Nanobody designs against KhpA

The target is the RNA-binding protein KhpA, from Bacillota.

Target sequence: MQVELLKVIVRAIVSNPEAVKVTEERRQAQTILVLEVAPEDVGRVIGRQGRIIKAIRKVLRTAGGPRARYVTIDVVSR

Starting nanobody, numbered sequentially along the chain: QVQLQESGGGLVQAGGSLRLSCAASGTVFRYRDSGWYRQAPGKEREFVAAIKSDGSTNYADSVKGRFTISRDNAKNTVYLQMNSLKPEDTAVYYCAVTIPYYDDPRSFKYWGQGTQVTVSS

This is the structural model for those sequences.
């Protein structure tokens, strides 16, 4: 659910949707979605002062329902 | 895919200087907080210095005035200039970076392999 939502949001934002990949990693009590985008799209996904990536994190957290589960996003590129 | 490679360590006499470098691949330092940590044998890894994505810096009290952290975004490299070295600075020094703009104090960090710094008296 959250992986597919992240893909949909990010593909709508970036200039190279074909390069978007998402991998789920578990770390202790936290799930990290490792979002890979093209190098030229990193700044677009992050946004000025991180405003875009913070907004995306809030959307995913809200869509996950009222559970206390915490999911976050790391942004990487090749 | 994020990889960090430290370099610049070595053996130096007390009072000497070294400059450590940390090169990143698979991501950029520009959007991340970056730092240096060190671990002496038998001790826990401890904070040395950090540079935030906005360029502001913080230092452990034990290194203030002697060490300077800096970042070169064009070279995608973070540096630690270490002056007035003391034997107690002997440790393996590790480069680390955070998740971009992540406010959780338990921030995930990528770590390098480390570079040995040995300061002889």
């Amino acid at each position: 659910m959250q992986v597919e939502l992240l893909k949909v949001i990010v593909r709508a934002i970036v200039s190279n949707p074909e390069a978007v990949k998402v991998t789920e990693e578990r770390r202790q009590a936290q799930t990290i979605l490792v979002l890979e985008v093209a190098p030229e799209d990193v700044g677009r996904v992050i946004g000025r002062q991180g405003r875009i990536i913070k907004a995306i994190r809030k959307v995913l957290r809200t869509a996950g329902g009222p559970r206390a589960r915490y999911v976050t996003i790391d942004v990487v590129s090749r | 895919q994020v990889q960090l490679q430290e370099s610049g360590g070595g053996l130096v006499q007390a009072g000497g200087s070294l400059r450590l470098s940390c090169a990143a691949s698979g991501t950029v330092f520009r959007y991340r907080d970056s730092g240096w940590y060190r671990q002496a044998p038998g001790k826990e890894r401890e904070f040395v210095a950090a540079i935030k994505s906005d360029g502001s810096t913080n230092y452990a009290d034990s290194v203030k005035g002697r060490f300077t952290i800096s970042r070169d975004n064009a070279k995608n490299t973070v540096y630690l200039q270490m002056n007035s070295l003391k034997p107690e600075d002997t440790a393996v020094y590790y480069c680390a970076v955070t998740i971009p703009y992540y406010d959780d104090p338990r921030s995930f960090k990528y770590w390098g392999q480390g570079t040995q710094v040995t300061v002889s008296s």

All structures and effects here are computed, and none has been confirmed by experiment.

The Y31→M mutant is predicted to bind the target far less avidly than the incumbent, the best design so far and at this point the starting nanobody. Y31, in CDR1, rests against the target's helical residues V42 and I46, whereas the methionine design has no reliable placement. A flexible chain probably covers this hydrophobic patch less well than a broad ring.

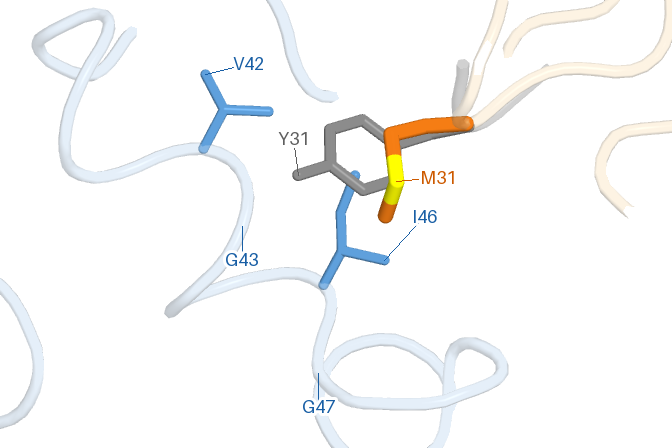
Y31→M laid onto the incumbent's pose near target V42, G43 and I46, with the old side chain gray, the new one orange and target residues blue. Throughout, dashed lines are the polar contacts of just the one model drawn; the description keeps to bonds found in a majority of the models.

With P100→Y included, the binder is expected to underperform the incumbent by a wide margin. P100, in CDR3, lies against target I46, and its backbone hydrogen-bonds to target R57. With tyrosine, the binding geometry becomes uncertain, perhaps because the loop loses proline's restraint on its backbone.

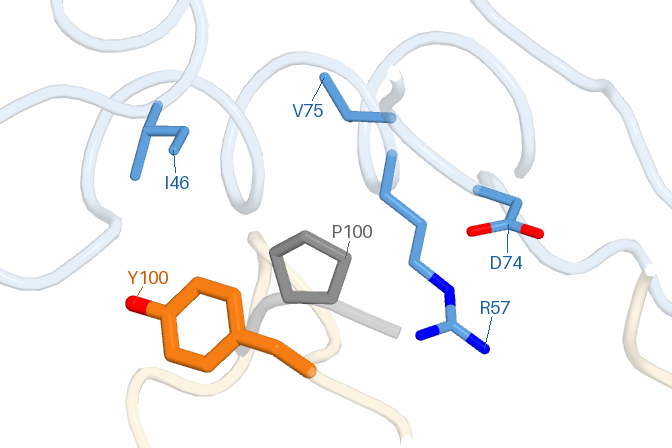
P100→Y beside target I46, R57, D74 and V75.

Once T27→I is introduced in CDR1, the modelled interaction strengthens greatly. The threonine only grazes target V75 and S77, and the isoleucine just brushes target V75 and V76. The larger differences are in CDR3, where P100 now lies against target D74 and K109 gains salt bridges to target E25 and D74. A hydrophobic side chain suits the neighboring valines, but the benefit may be mostly indirect, through how the binder seats itself. This design becomes the incumbent, and I27 is carried forward.

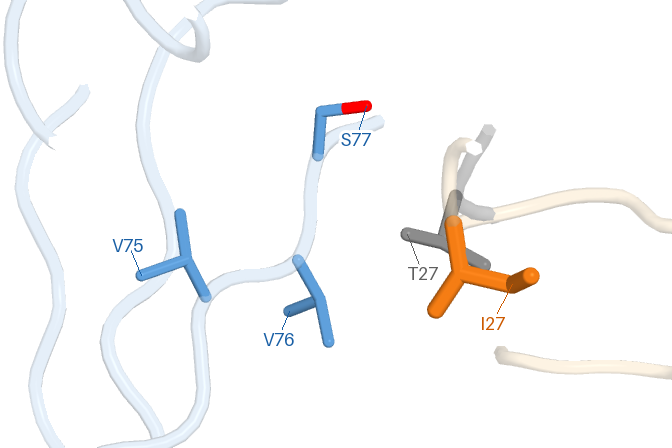
T27→I beside target V75, V76 and S77.

The P100→V mutant should bind much less avidly than the new incumbent, according to the prediction. The proline contacts target I46 and D74 and keeps its backbone bond to R57, but the valine design finds no convincing fit. Valine is nonpolar and close to proline in size, which suggests that the ring's hold on the backbone matters more than bulk.

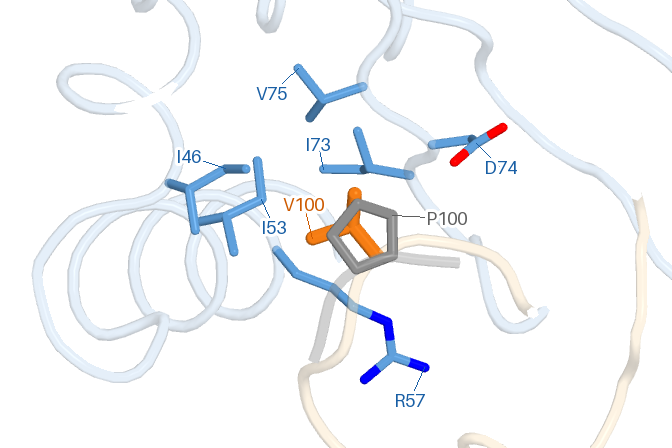
P100→V among target I46, I53, R57, D74 and V75.

As long as I99→K is present, the binder is predicted to fall far behind the incumbent. I99, in CDR3, sits against I32 and D74 on the target's strands. Lysine could in principle pair with that aspartate, yet no dependable complex emerges. The position seems to need nonpolar packing more than a complementary charge.

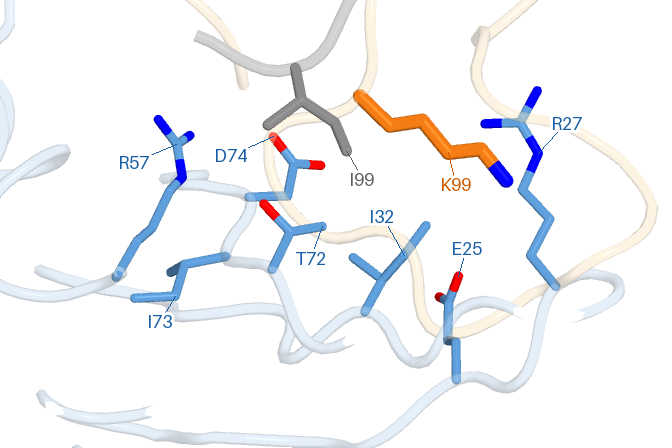
I99→K laid onto the incumbent's pose near target I32, T72 and D74.

After F108→P in CDR3, the computed interaction weakens. In the incumbent, the backbone of F108 hydrogen-bonds to target R27. Proline loses that bond and leans on target I32 instead. Its ring may reshape this stretch of the loop, and the new packing apparently does not compensate.

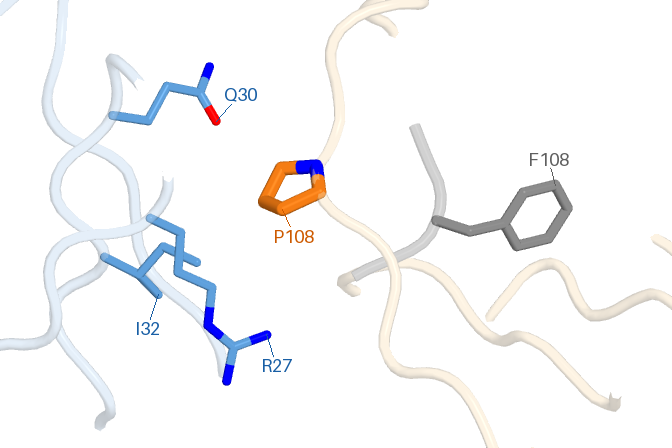
F108→P near target R27, Q30 and I32, with the incumbent laid onto the new pose.

The F108→L mutant is expected to bind far less avidly than the incumbent. Leucine could in principle keep the backbone bond to target R27, but the design cannot be placed with confidence. The contacts do not explain why it fares worse than proline. Since both lose ground, the aromatic ring may help to support CDR3.

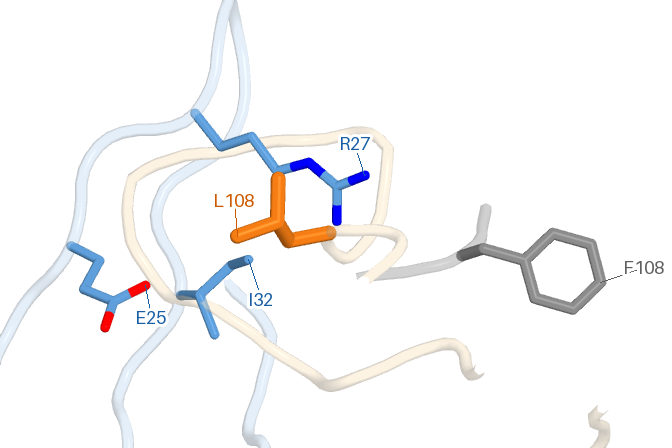
F108→L laid onto the incumbent's pose near target E25, R27 and I32.

With G26→Y in CDR1, the binder is predicted to trail the incumbent badly. G26 makes a backbone-to-backbone hydrogen bond with target S77. The tyrosine instead lies against target Q30 and T72 in a shifted pose, and the binder's framework residue V2 loses its contact with target V76. Glycine probably allows a close backbone approach that a large side chain cannot.

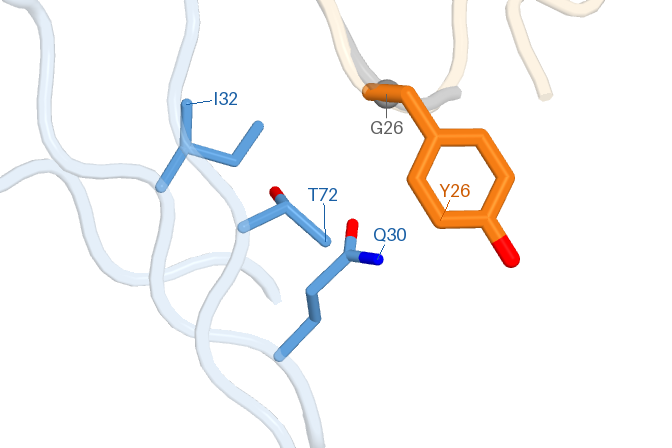
G26→Y near target Q30, I32 and T72, with the incumbent laid onto the new pose.

Once Y101→R is made in CDR3, the modelled interaction weakens sharply. Y101 spreads over target I46, Q49 and G50, and its backbone hydrogen-bonds to target R57. The arginine design adopts a different pose, in which the new residue only skims target V42 and I46. A flat ring likely suits this surface better than a positive charge, especially with basic target residues nearby.

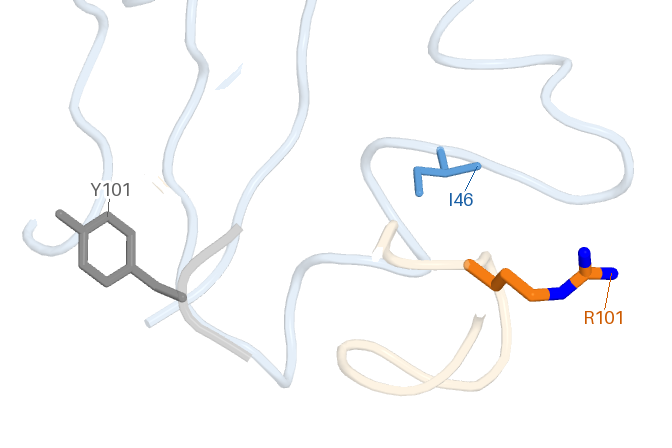
Y101→R near target I46, with the incumbent laid onto the new pose.

The I27→L mutant should, by prediction, bind less avidly than the incumbent. Isoleucine's light touch on target V75 and V76 disappears, and the pose shifts. The binder loses the contacts of V2 with target V76, G26 with target S77 and Y102 with target Q30, while I99 picks up target R57 and F108 packs against target R27 and Q30. As isoleucine outdoes both threonine and leucine, the position may need hydrophobicity together with branching close to the backbone.

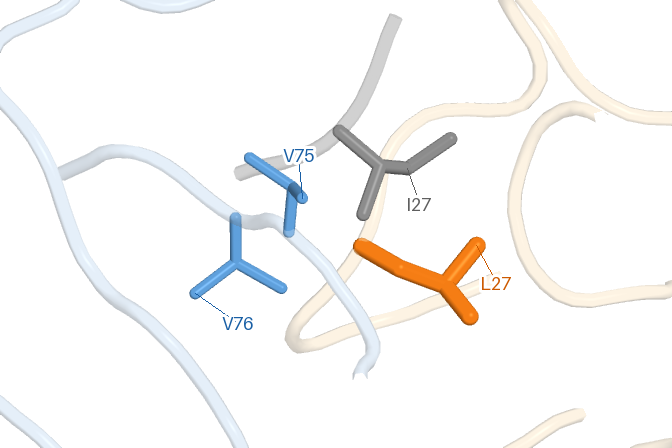
I27→L beside target V75 and V76.

As long as I99→N is included, the binder is expected to rank far below the incumbent. Isoleucine's packing against target I32 and D74 gives way to an unresolved binding mode. Asparagine is uncharged and compact, so polarity alone may be enough to spoil this position.

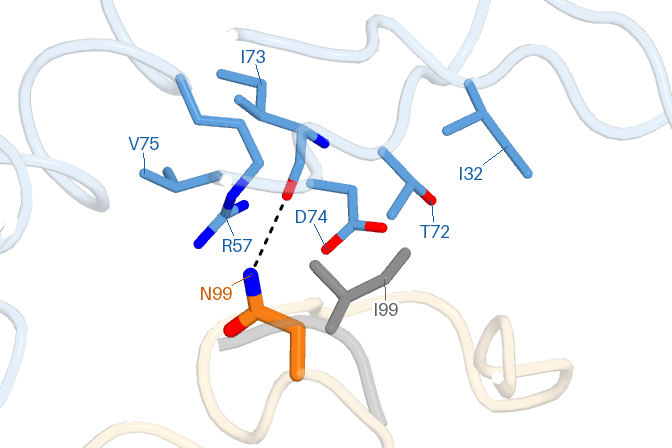
I99→N among target I32, R57, T72 and D74.

After I99→R, the computed interaction is also much weaker. Arginine offers a potential partner for target D74, but as with lysine, the binder settles into no trustworthy orientation. The binder's R32 and K109 already pair with that aspartate, so another positive charge probably adds little in exchange for the lost nonpolar contact.

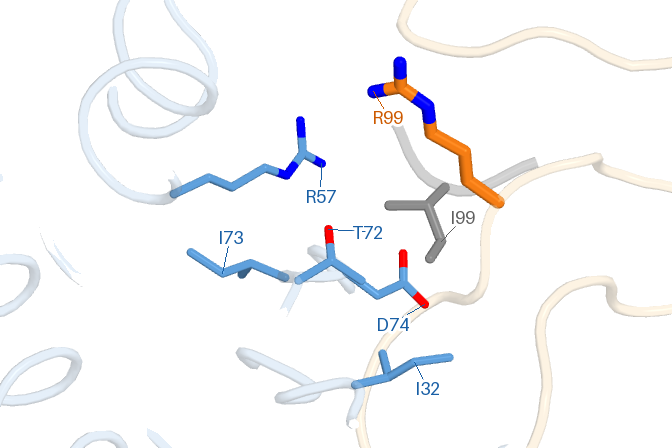
I99→R laid onto the incumbent's pose near target I32, R57 and D74.

The I99→L mutant is predicted to bind about as well as the incumbent. Leucine keeps the contact with target D74 and trades target I32 for T72. Set beside lysine, asparagine and arginine, this suggests that the position needs an aliphatic side chain but allows some freedom of shape. The incumbent stays, with I99.

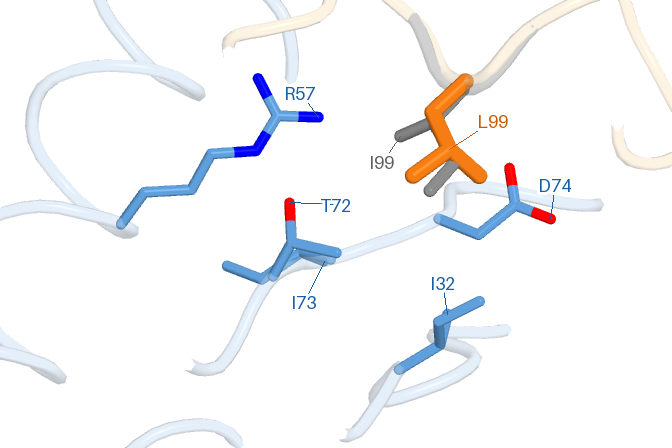
I99→L among target I32, T72 and D74.

With Y110→W in CDR3, the binder is expected to underperform the incumbent severely. Y110 both lies against target D74 and hydrogen-bonds to it, while the tryptophan design has no credible docking. The larger ring lacks tyrosine's hydroxyl and may not fit among the other side chains around the aspartate.

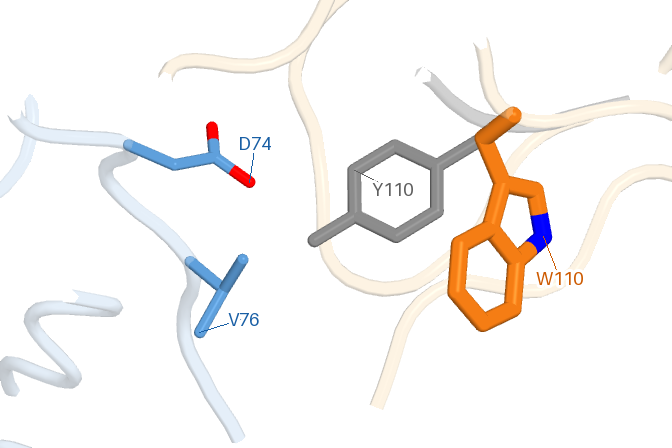
Y110→W laid onto the incumbent's pose near target D74 and V76.

Once P100→H is introduced, the modelled interaction deteriorates greatly. Proline's contacts with target I46, R57 and D74 are replaced by no well-defined arrangement. Histidine, tyrosine and valine differ in size and polarity yet fare alike, which points again to proline's control of the loop.

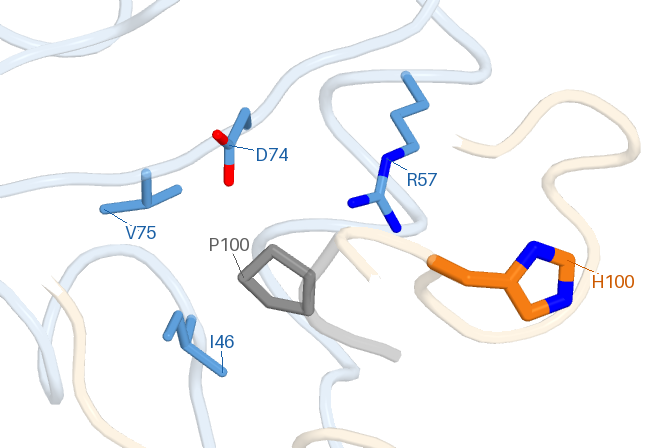
P100→H laid onto the incumbent's pose near target I46, R57, D74 and V75.

The K52→R mutant, altered in CDR2, should have much the same predicted affinity as the incumbent. Neither side chain makes lasting contact with the target, so a swap that preserves the charge presumably has little to disturb. It is not carried forward.

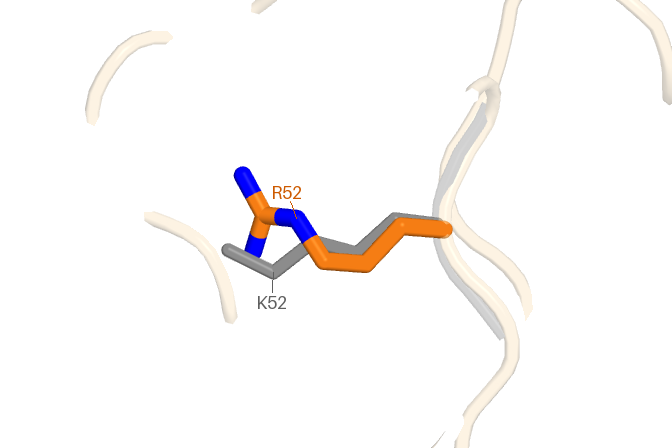
K52→R, with no target residue close enough to be drawn.

As long as Y31→E is present, the binder is predicted to do far worse than the incumbent. Glutamate leaves the patch formed by target V42 and I46, and the pose shifts. The binder's V2, G26 and R32 lose their contacts with target V76, S77 and the V75 backbone, respectively. New contacts form between V2 and target R27, Y102 and target R57, and D103 and target K54, but evidently do not make up the difference. With methionine also faring poorly, the patch appears to favor an aromatic ring.

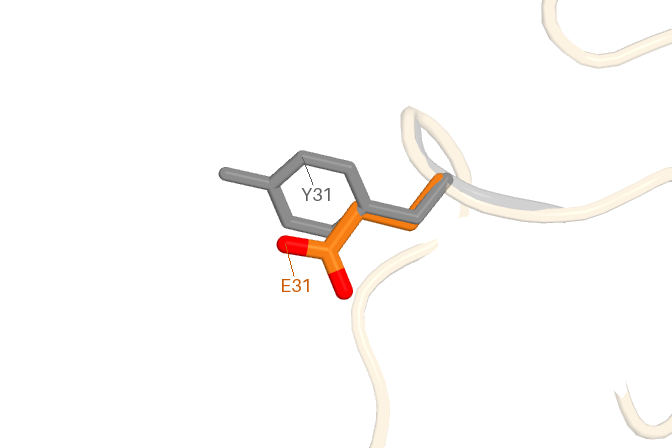
Y31→E with the incumbent laid onto the new pose and no target residue close enough to be drawn.

After R32→T in CDR1, the computed interaction weakens drastically. The binder's R32 forms a salt bridge with target D74 and a hydrogen bond to the backbone of target V75. Threonine holds no consistent contact, most likely because it has neither the reach nor the charge.

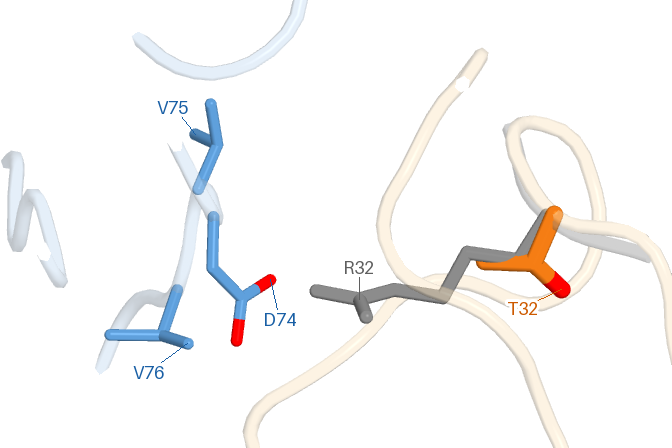
R32→T beside target D74, V75 and V76.

The Y102→G mutant is expected to bind more avidly than the incumbent. Y102, in CDR3, hydrogen-bonds to target Q30 and rests on target T72, whereas glycine only grazes target R57. The neighboring binder residue D103, however, gains a hydrogen bond to target Y70. Removing the ring may give the loop the room or flexibility to settle better. This design becomes the incumbent.

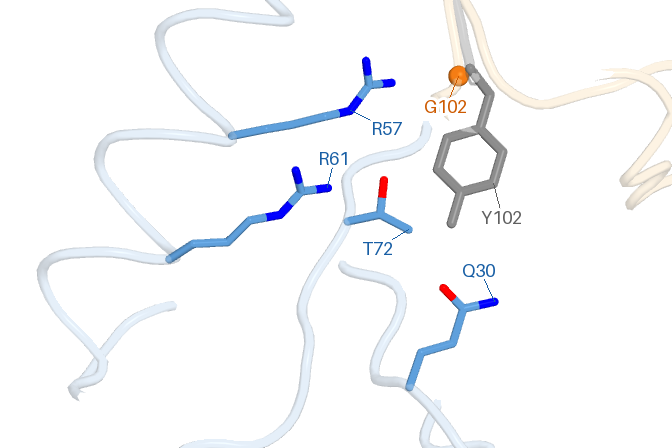
Y102→G near target Q30, R57, R61 and T72.

The best design overall carries T27→I and Y102→G. It has a confidently modelled interface and is predicted to bind far better than the starting nanobody.

Final sequence: QVQLQESGGGLVQAGGSLRLSCAASGIVFRYRDSGWYRQAPGKEREFVAAIKSDGSTNYADSVKGRFTISRDNAKNTVYLQMNSLKPEDTAVYYCAVTIPYGDDPRSFKYWGQGTQVTVSS

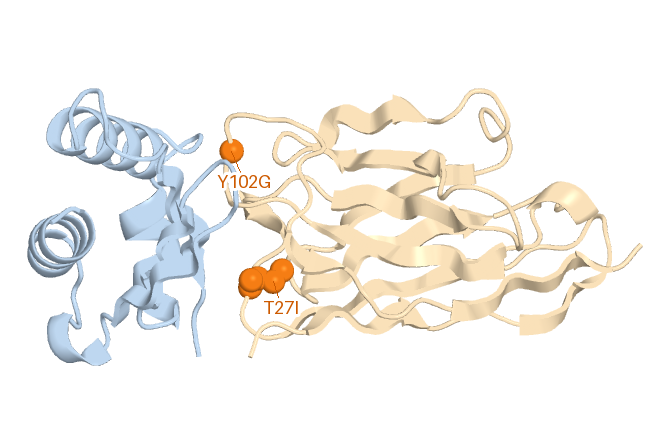
The final complex, with the target pale blue, the binder pale orange and the side chains that differ from the start as orange spheres.

On this target, the predictions favor a binder that covers the helical patch around I46 and surrounds D74 on the strand. The patch takes aromatic rings at binder positions 31 and 101, with proline at 100, and the backbones of P100 and Y101 hydrogen-bond to target R57. Target D74 takes salt bridges from the binder's R32 and K109, a hydrogen bond from Y110, and aliphatic packing from isoleucine or leucine at 99. Near the target's C-terminus, glycine at binder position 26 bonds to the backbone of target S77, and isoleucine is preferred at 27. Glycine is favored over tyrosine at 102, beside D103, which in the final design pairs with target R61 and Y70. Phenylalanine is the best of the residues tried at 108.

The predictions argue against polar or charged residues at binder position 99, replacing P100, removing the rings at 31, 101 or 108, shortening R32, and adding bulk at 26 or 110. A charge placed near an opposite charge is not favored when it costs nonpolar packing.